We start with a 66-residue minibinder that lays two helices against CheW, a purine-binding chemotaxis protein from a Polyangiaceae bacterium. Every structure and change in binding here is computed, with nothing measured in the lab.

The target: MTRAIGTPKRRSRLRHDPDRSLVGFIVADVHYAVRIETVREIIVPVPLAQLPHLPAAVAGVADHRGDVIPVIDLRKRFGAPEGEPSSRTKWILIRTPGGDLGLAVDSITDVFGTAGQPIRSAPNVDGAMEGVVLGVTSYEDSMVFVLDTSAFDGVVSAVDGGQKPNWKGEY

The starting binder: NKKKKKIKKLKKQAKLYYDFLMDVIEEILEKKGLKGNPKMKKKLKKEAMKMFKVFQPMLLQALKAQ

Predicted structure:
Amino acid sequence: MTRAIGTPKRRSRLRHDPDRSLVGFIVADVHYAVRIETVREIIVPVPLAQLPHLPAAVAGVADHRGDVIPVIDLRKRFGAPEGEPSSRTKWILIRTPGGDLGLAVDSITDVFGTAGQPIRSAPNVDGAMEGVVLGVTSYEDSMVFVLDTSAFDGVVSAVDGGQKPNWKGEY
Amino acid sequence: NKKKKKIKKLKKQAKLYYDFLMDVIEEILEKKGLKGNPKMKKKLKKEAMKMFKVFQPMLLQALKAQ
Repeated sequence: MTRAIGTPKRRSRLRHDPDRSLVGFIVADVHYAVRIETVREIIVPVPLAQLPHLPAAVAGVADHRGDVIPVIDLRKRFGAPEGEPSSRTKWILIRTPGGDLGLAVDSITDVFGTAGQPIRSAPNVDGAMEGVVLGVTSYEDSMVFVLDTSAFDGVVSAVDGGQKPNWKGEY
Repeated sequence: NKKKKKIKKLKKQAKLYYDFLMDVIEEILEKKGLKGNPKMKKKLKKEAMKMFKVFQPMLLQALKAQ
């Protein structure tokens, strides 16, 4: 099967609204965003199952509408202090070239754009942040890291493609 | 010897990222007409340091993976 599931929605030129291009969130008091077109859904956390040999930043896997998706604990991914889950904790379900996954975040902030501050491309930092941070912008007087969701491609392939014993642990 | 060279390179890359964040701060201040405002600059530098601290563990993780 080489065809993507689902039919793309009709898109107007105004769907790429510069005021509604980013989904903002907080992890450990740092503001982040992802491009809205990568976001499939935002959900309340559900129970996680553990699997052997998951990457350290993967909190577990969840059943979402019959699909098994990995959920990344962004506090662990970014080496932040441990925090307490709260009623504000959400998962942002994103689509990457490697498949769908969830990002566990401390809270959702807003949907916003770059009309007031263009995204400044981050320098390529020799593998350390390659494919993780697209750049930096600002929103309501706070600096915001814009993430490159392709940085998580390896997570889907590492979590249960079923028969793949060759997990590499790359990120 | 190879470890020392890798660590030195990573420190240089970390400095480049820090300098980038400082440049972004100056652009924000300029666009808001707050160039030379110490209160806003201090706030933005505090935020940049939080972002930079996220970068440090990622550098260490990349070093260990090699």

The first helix follows the target from Arg120 to Asp126, with binder Tyr17 and Phe20 midway along. The second reaches the target's Asp141 to Met143 and covers hydrophobic residues, including Met129 and Phe145. Each step mutates the baseline, our best design so far. Mutated residues are always the binder's, and the partners they touch are the target's.

We begin with Ile28→Met, where isoleucine rests against target Ser138. Predicted affinity comes out level, so the baseline stays. Methionine also reaches Met143, apparently to little effect.

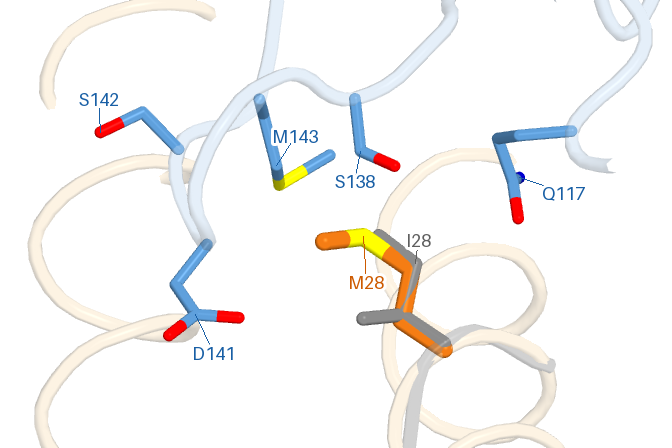
Ile28→Met near target Ser138 and Met143, with the old side chain gray, the new one orange and target residues blue. Dashes in these pictures mark polar contacts in a single prediction; the discussion ignores those that don't recur across predictions.

Next we evaluate Glu27→Asp/Lys50→Ala/Met51→Phe. Glu27 forms a salt bridge with target Arg120, Lys50 grazes Asp29 and Val30, and Met51 lies on Val136, Met143 and Phe145. This binder is predicted to bind far more strongly and becomes the baseline. Asp27 keeps the bridge, Ala50 skims Val30, and Phe51 settles among Val30, Tyr32, Val133 and Phe145. The ring plausibly fills that hydrophobic patch better, though the mutations share the credit.

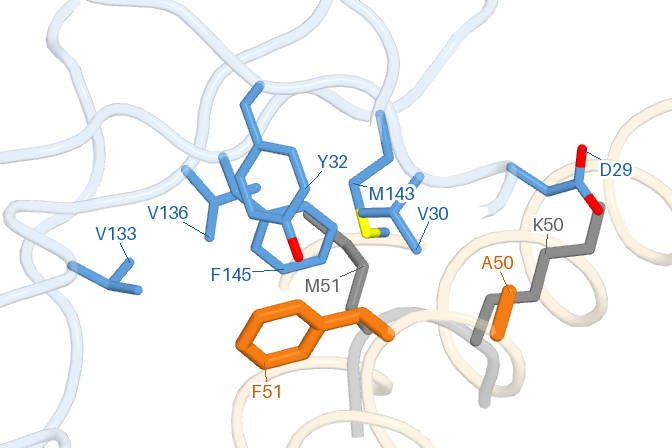
Met51→Phe and Lys50→Ala with target Val30, Tyr32, Val133 and Phe145.

Now it is Glu47→Asp that concerns us. The glutamate hydrogen-bonds to target Ser142 and the Met143 backbone. Modelled binding improves, and we carry this forward. Aspartate keeps the backbone bond and nestles against both residues, suggesting that a shorter acid fits this strand better.

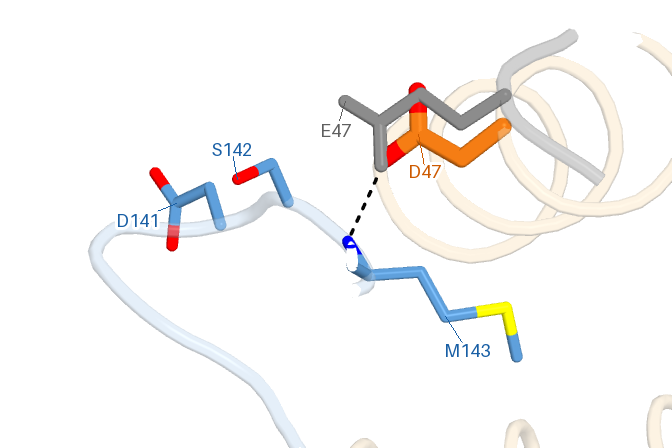
Glu47→Asp beside target Asp141, Ser142 and Met143.

Phe20→Trp enlarges a ring lying across target Arg120 to Pro123 and Val136. Put simply, the binder is expected to stick less tightly, so phenylalanine stays. Tryptophan bonds to the Ser121 backbone and reaches Gly135, but loses Arg120, which may outweigh those additions.

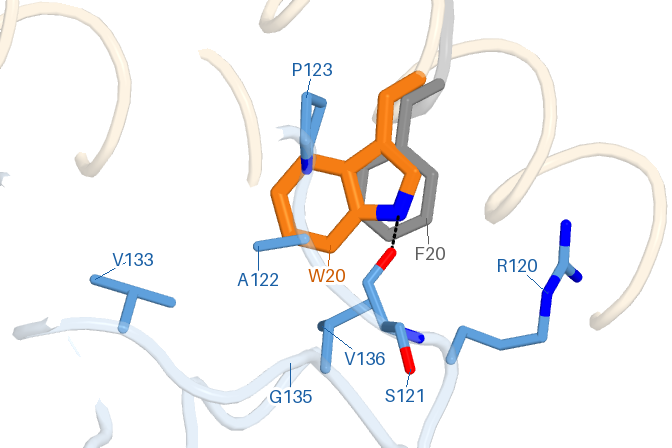
Phe20→Trp with target Arg120 to Pro123, Gly135 and Val136.

Gln13→Thr/Asp47→Gln alters both helices. Gln13 touches target Val125 and hydrogen-bonds to Asp126, while Asp47 holds Ser142 and Met143. The result is a large loss of predicted affinity. Thr13 gives up the bonds to Asp126, and Gln47 keeps its backbone bond but no longer presses against Met143. Either could be responsible.

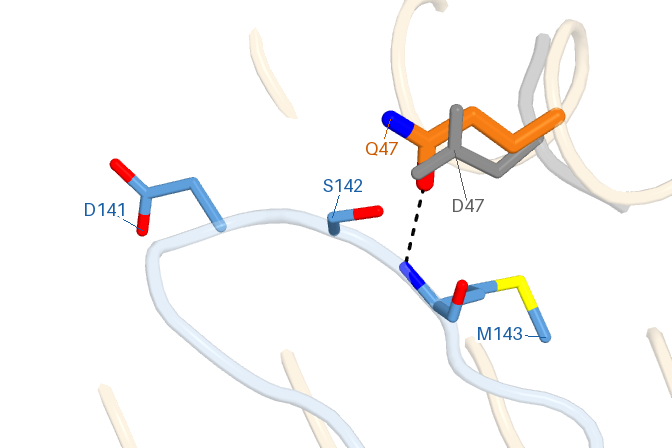
Asp47→Gln beside target Asp141, Ser142 and Met143.

We then evaluate Leu16→Ala/Met40→Arg, at residues touching target Pro123 and Asp141 respectively. In the model, this binds about as strongly as the baseline, which stands. Arg40 gains a salt bridge to Asp141 while Ala16 almost loses Pro123, so the effects may cancel.

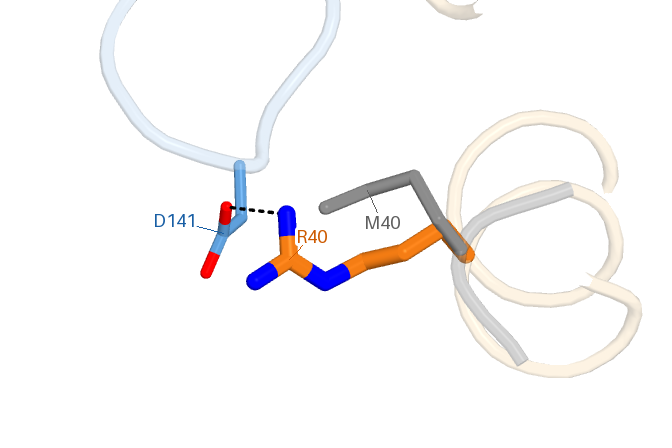
Met40→Arg beside target Asp141.

Our next subject is Asp27→Gln/Met40→Ile/Phe51→Arg. Asp27 pairs with target Arg120, Met40 touches Asp141, and Phe51 fills the hydrophobic patch. Predicted binding worsens sharply. Gln27 trades the salt bridge for a hydrogen bond, and Ile40 still meets Asp141. Arg51 pairs with Glu130 but abandons Val30, Met129 and Val133, so putting a charge in that patch is a likely cost.

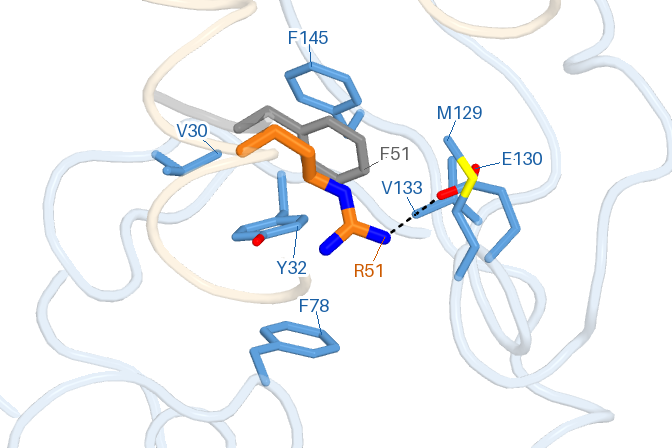
Phe51→Arg with target Val30, Tyr32, Glu130 and Phe145.

In Asp23→Asn/Ile25→Asn/Lys43→Arg, the old residues respectively graze target Arg120, lean on Met143 and bond to the Asp141 backbone. In short, the modelled grip is much looser. Arg43 adds a bond to Ser142 and Asn23 still grazes Arg120, but Asn25 scarcely reaches Met143. Losing a hydrophobic side chain there may be what hurts.

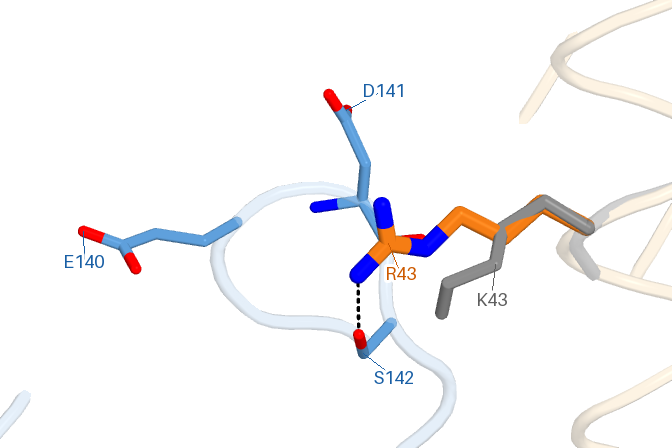
Lys43→Arg beside target Glu140, Asp141 and Ser142.

Met58→Ile changes a second-helix residue with no stable target contact in this baseline. Predicted affinity is about equal, and methionine stays. Isoleucine finds no partner either, which probably explains the tie.

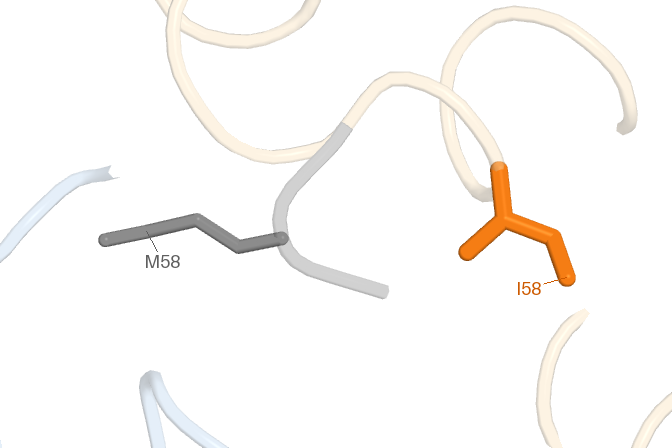
Met58→Ile, with the old binder overlaid on the new pose and no target residue near enough to draw.

Now we evaluate Val24→Ser/Pro57→Asn. Val24 leans on target Arg120, and Pro57 has no lasting partner. This binder is predicted to bind more strongly and becomes the baseline. Both new residues only brush the target, but binder Ile28 and Leu44 now meet Met143 in place of Ile25, and binder Asp27 switches from Arg120 to Gln117. Removing a proline may relax the second helix, although neither mutation is tested alone.

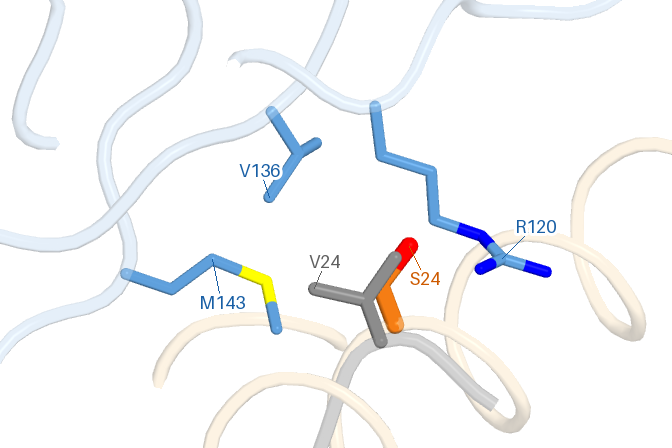
Val24→Ser with target Arg120, Val136 and Met143.

We turn to Phe55→Val/Met58→Ile. Phe55 covers target Val125 and Met129, and Met58 now touches Arg77, Phe78, Ala128 and Met129. Computed binding holds, leaving the baseline unchanged. The new residues let go of Val125 and Arg77, but both retain Met129, which may be enough.

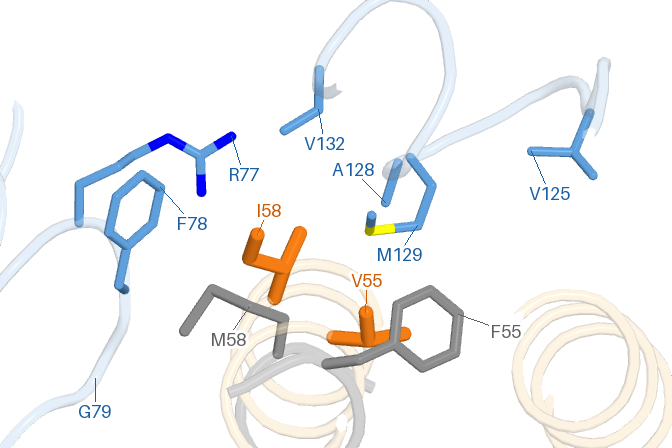
Phe55→Val and Met58→Ile with target Phe78, Val125, Ala128 and Met129.

Ala50→Phe/Phe51→Ile replaces an alanine grazing target Val30 and the neighbouring ring in the hydrophobic patch. Simply put, the binder is expected to stick far less tightly. Phe50 reaches Val30, Phe78 and Ala80, while Ile51 retains only Tyr32 and Phe145. A ring next door seemingly cannot replace one at position 51.

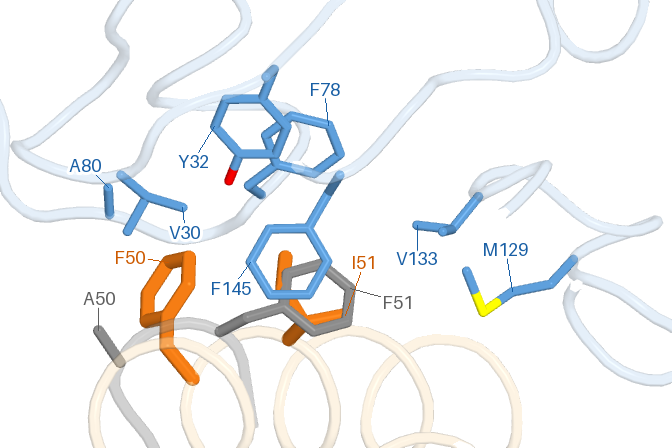
Ala50→Phe and Phe51→Ile with target Val30, Tyr32, Phe78 and Phe145.

Lys4→Glu/Phe55→Val changes a lysine away from the interface and the ring over target Val125 and Met129. We get parity in predicted affinity and adopt neither mutation. Glu4 has no partner and Val55 keeps Met129, again suggesting that a smaller hydrophobic residue suffices there.

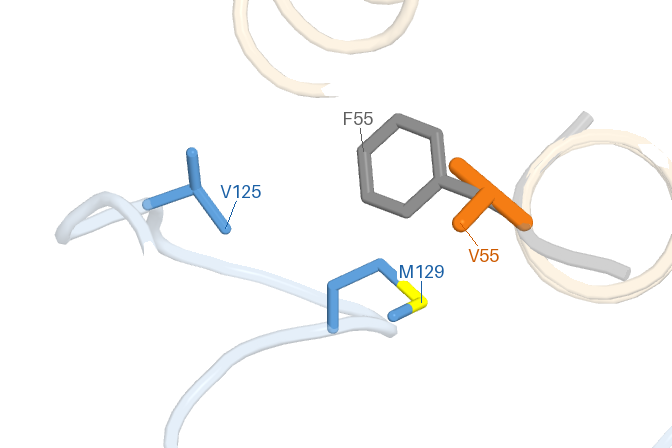
Phe55→Val beside target Val125 and Met129.

We evaluate Phe20→Trp on the present baseline, where phenylalanine still spans target Arg120 to Pro123 and Val136. Predicted binding is about as strong, so phenylalanine remains. This time tryptophan keeps Arg120, bonds to its backbone and that of Ser121, and reaches Gly135 and Phe145. Retaining Arg120 may explain why the earlier penalty disappears.

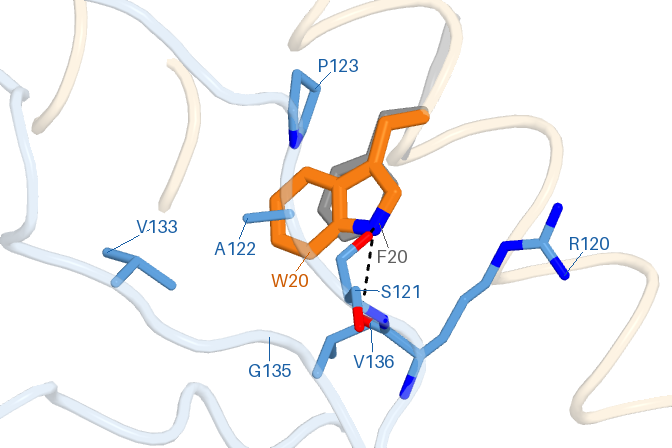
Phe20→Trp with target Arg120 to Pro123, Gly135 and Val136.

Next it is Lys31→Val/Asn57→Gly that we follow. Lys31 lies against target Gln117 and Pro118, while Asn57 brushes Phe78 and Gly79. Modelled binding holds, and so does the baseline. Val31 touches Gly116 and Gln117, and Gly57 has no steady partner, so the asparagine's light contacts appear dispensable.

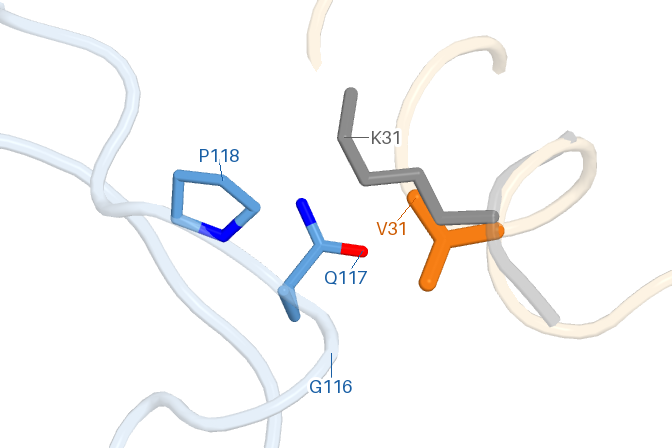
Lys31→Val beside target Gly116, Gln117 and Pro118.

Phe20→Trp/Ile28→Met/Lys32→Asn changes the ring along target Arg120 to Pro123, an isoleucine on Gln117, Ser138 and Met143, and a lysine bonded to the Glu140 backbone. In plain terms, the binder is predicted to stick much as before, and we keep the baseline. Trp20 adds backbone bonds and Met28 spreads to Val136 and Thr137, while Asn32 loses contact. Gains and losses may balance.

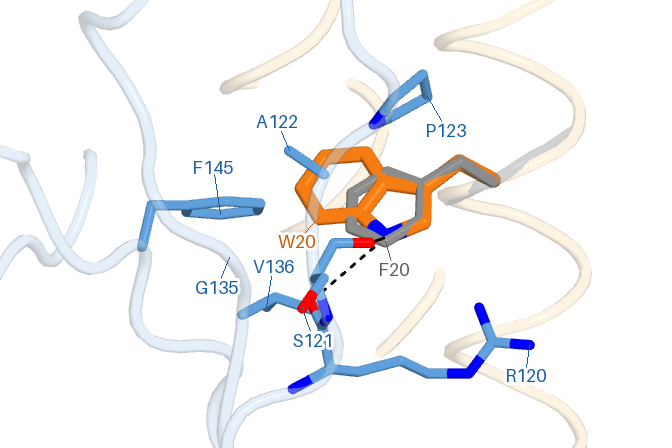
Phe20→Trp with target Arg120 to Pro123, Val136 and Phe145.

Lys5→Arg alters a residue early in the first helix with no regular target partner. Predicted affinity stays level, and lysine stays too. Arginine likewise makes no stable contact, presumably why the swap matters little.

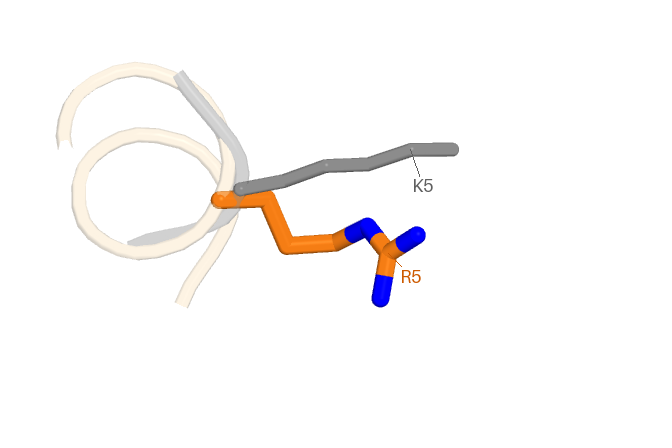
Lys5→Arg, with no target residue near enough to draw.

We next evaluate Phe51→Leu, where the ring touches target Val30, Tyr32, Met129, Val133 and Phe145. This binder is predicted to bind more weakly than the baseline. Leucine picks up Met143 but loses Tyr32, Met129 and Val133. With the position isolated, we can infer that the ring's size and shape matter beyond being hydrophobic.

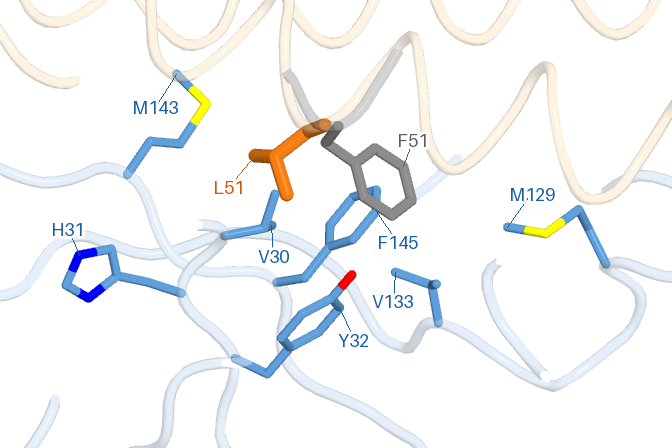
Phe51→Leu with target Val30, Tyr32, Met129, Val133 and Phe145.

Now consider Tyr17→Lys/Leu21→Ile. Tyr17 rests on target Pro123 and Val125, and Leu21 on Phe145. Computed binding worsens greatly. Ile21 keeps Phe145, but Lys17 merely skims Ala122, and binder Lys9 loses its salt bridge to Asp126. Replacing a ring with a charge on this nonpolar surface is the likelier cause.

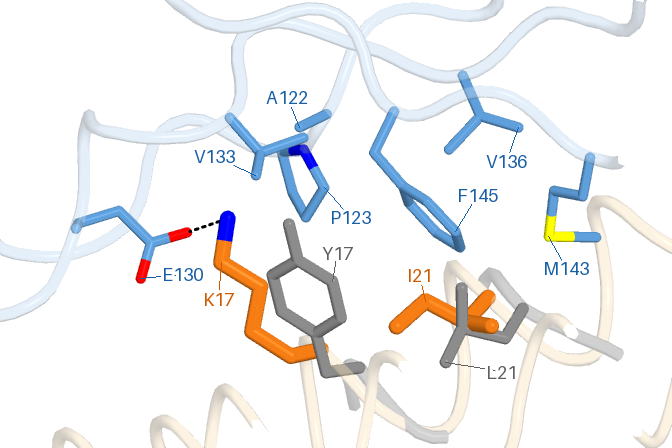
Tyr17→Lys and Leu21→Ile with target Ala122, Pro123 and Phe145.

The best design overall carries Val24→Ser/Glu27→Asp/Glu47→Asp/Lys50→Ala/Met51→Phe/Pro57→Asn. It is predicted to bind far better than the start, with a confidently modelled interface.

Its sequence: NKKKKKIKKLKKQAKLYYDFLMDSIEDILEKKGLKGNPKMKKKLKKDAMAFFKVFQNMLLQALKAQ

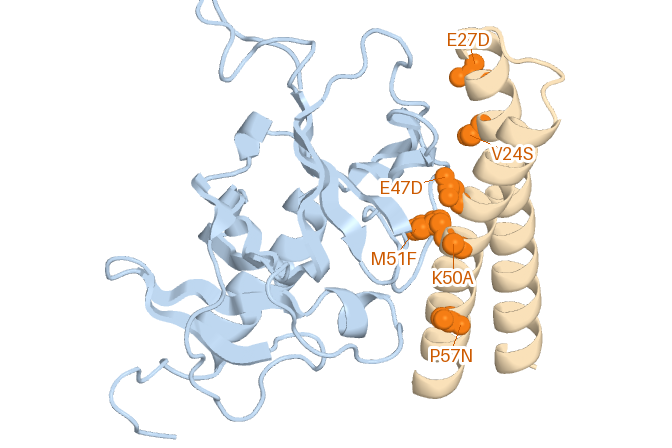
The final complex, with the target pale blue, the binder pale orange and side chains that differ from the start as orange spheres.

So what does CheW want from a binder? The predictions favor phenylalanine at binder position 51, against target Val30, Tyr32, Met129, Val133 and Phe145, and a short acid at 47, bonded to the Met143 backbone. They favor aromatic rings at 17 and 20 around target Pro123, with no advantage for tryptophan at 20. Serine at 24 together with the loss of proline at 57 also helps in the model, while 55 and 58 accept other hydrophobic residues.

The predictions argue against leucine at 51. Less certainly, because these mutations come with others, they also disfavor isoleucine at 51, positive charges at 17 or 51, a polar residue at 25, and giving up binder Gln13's hold on target Asp126.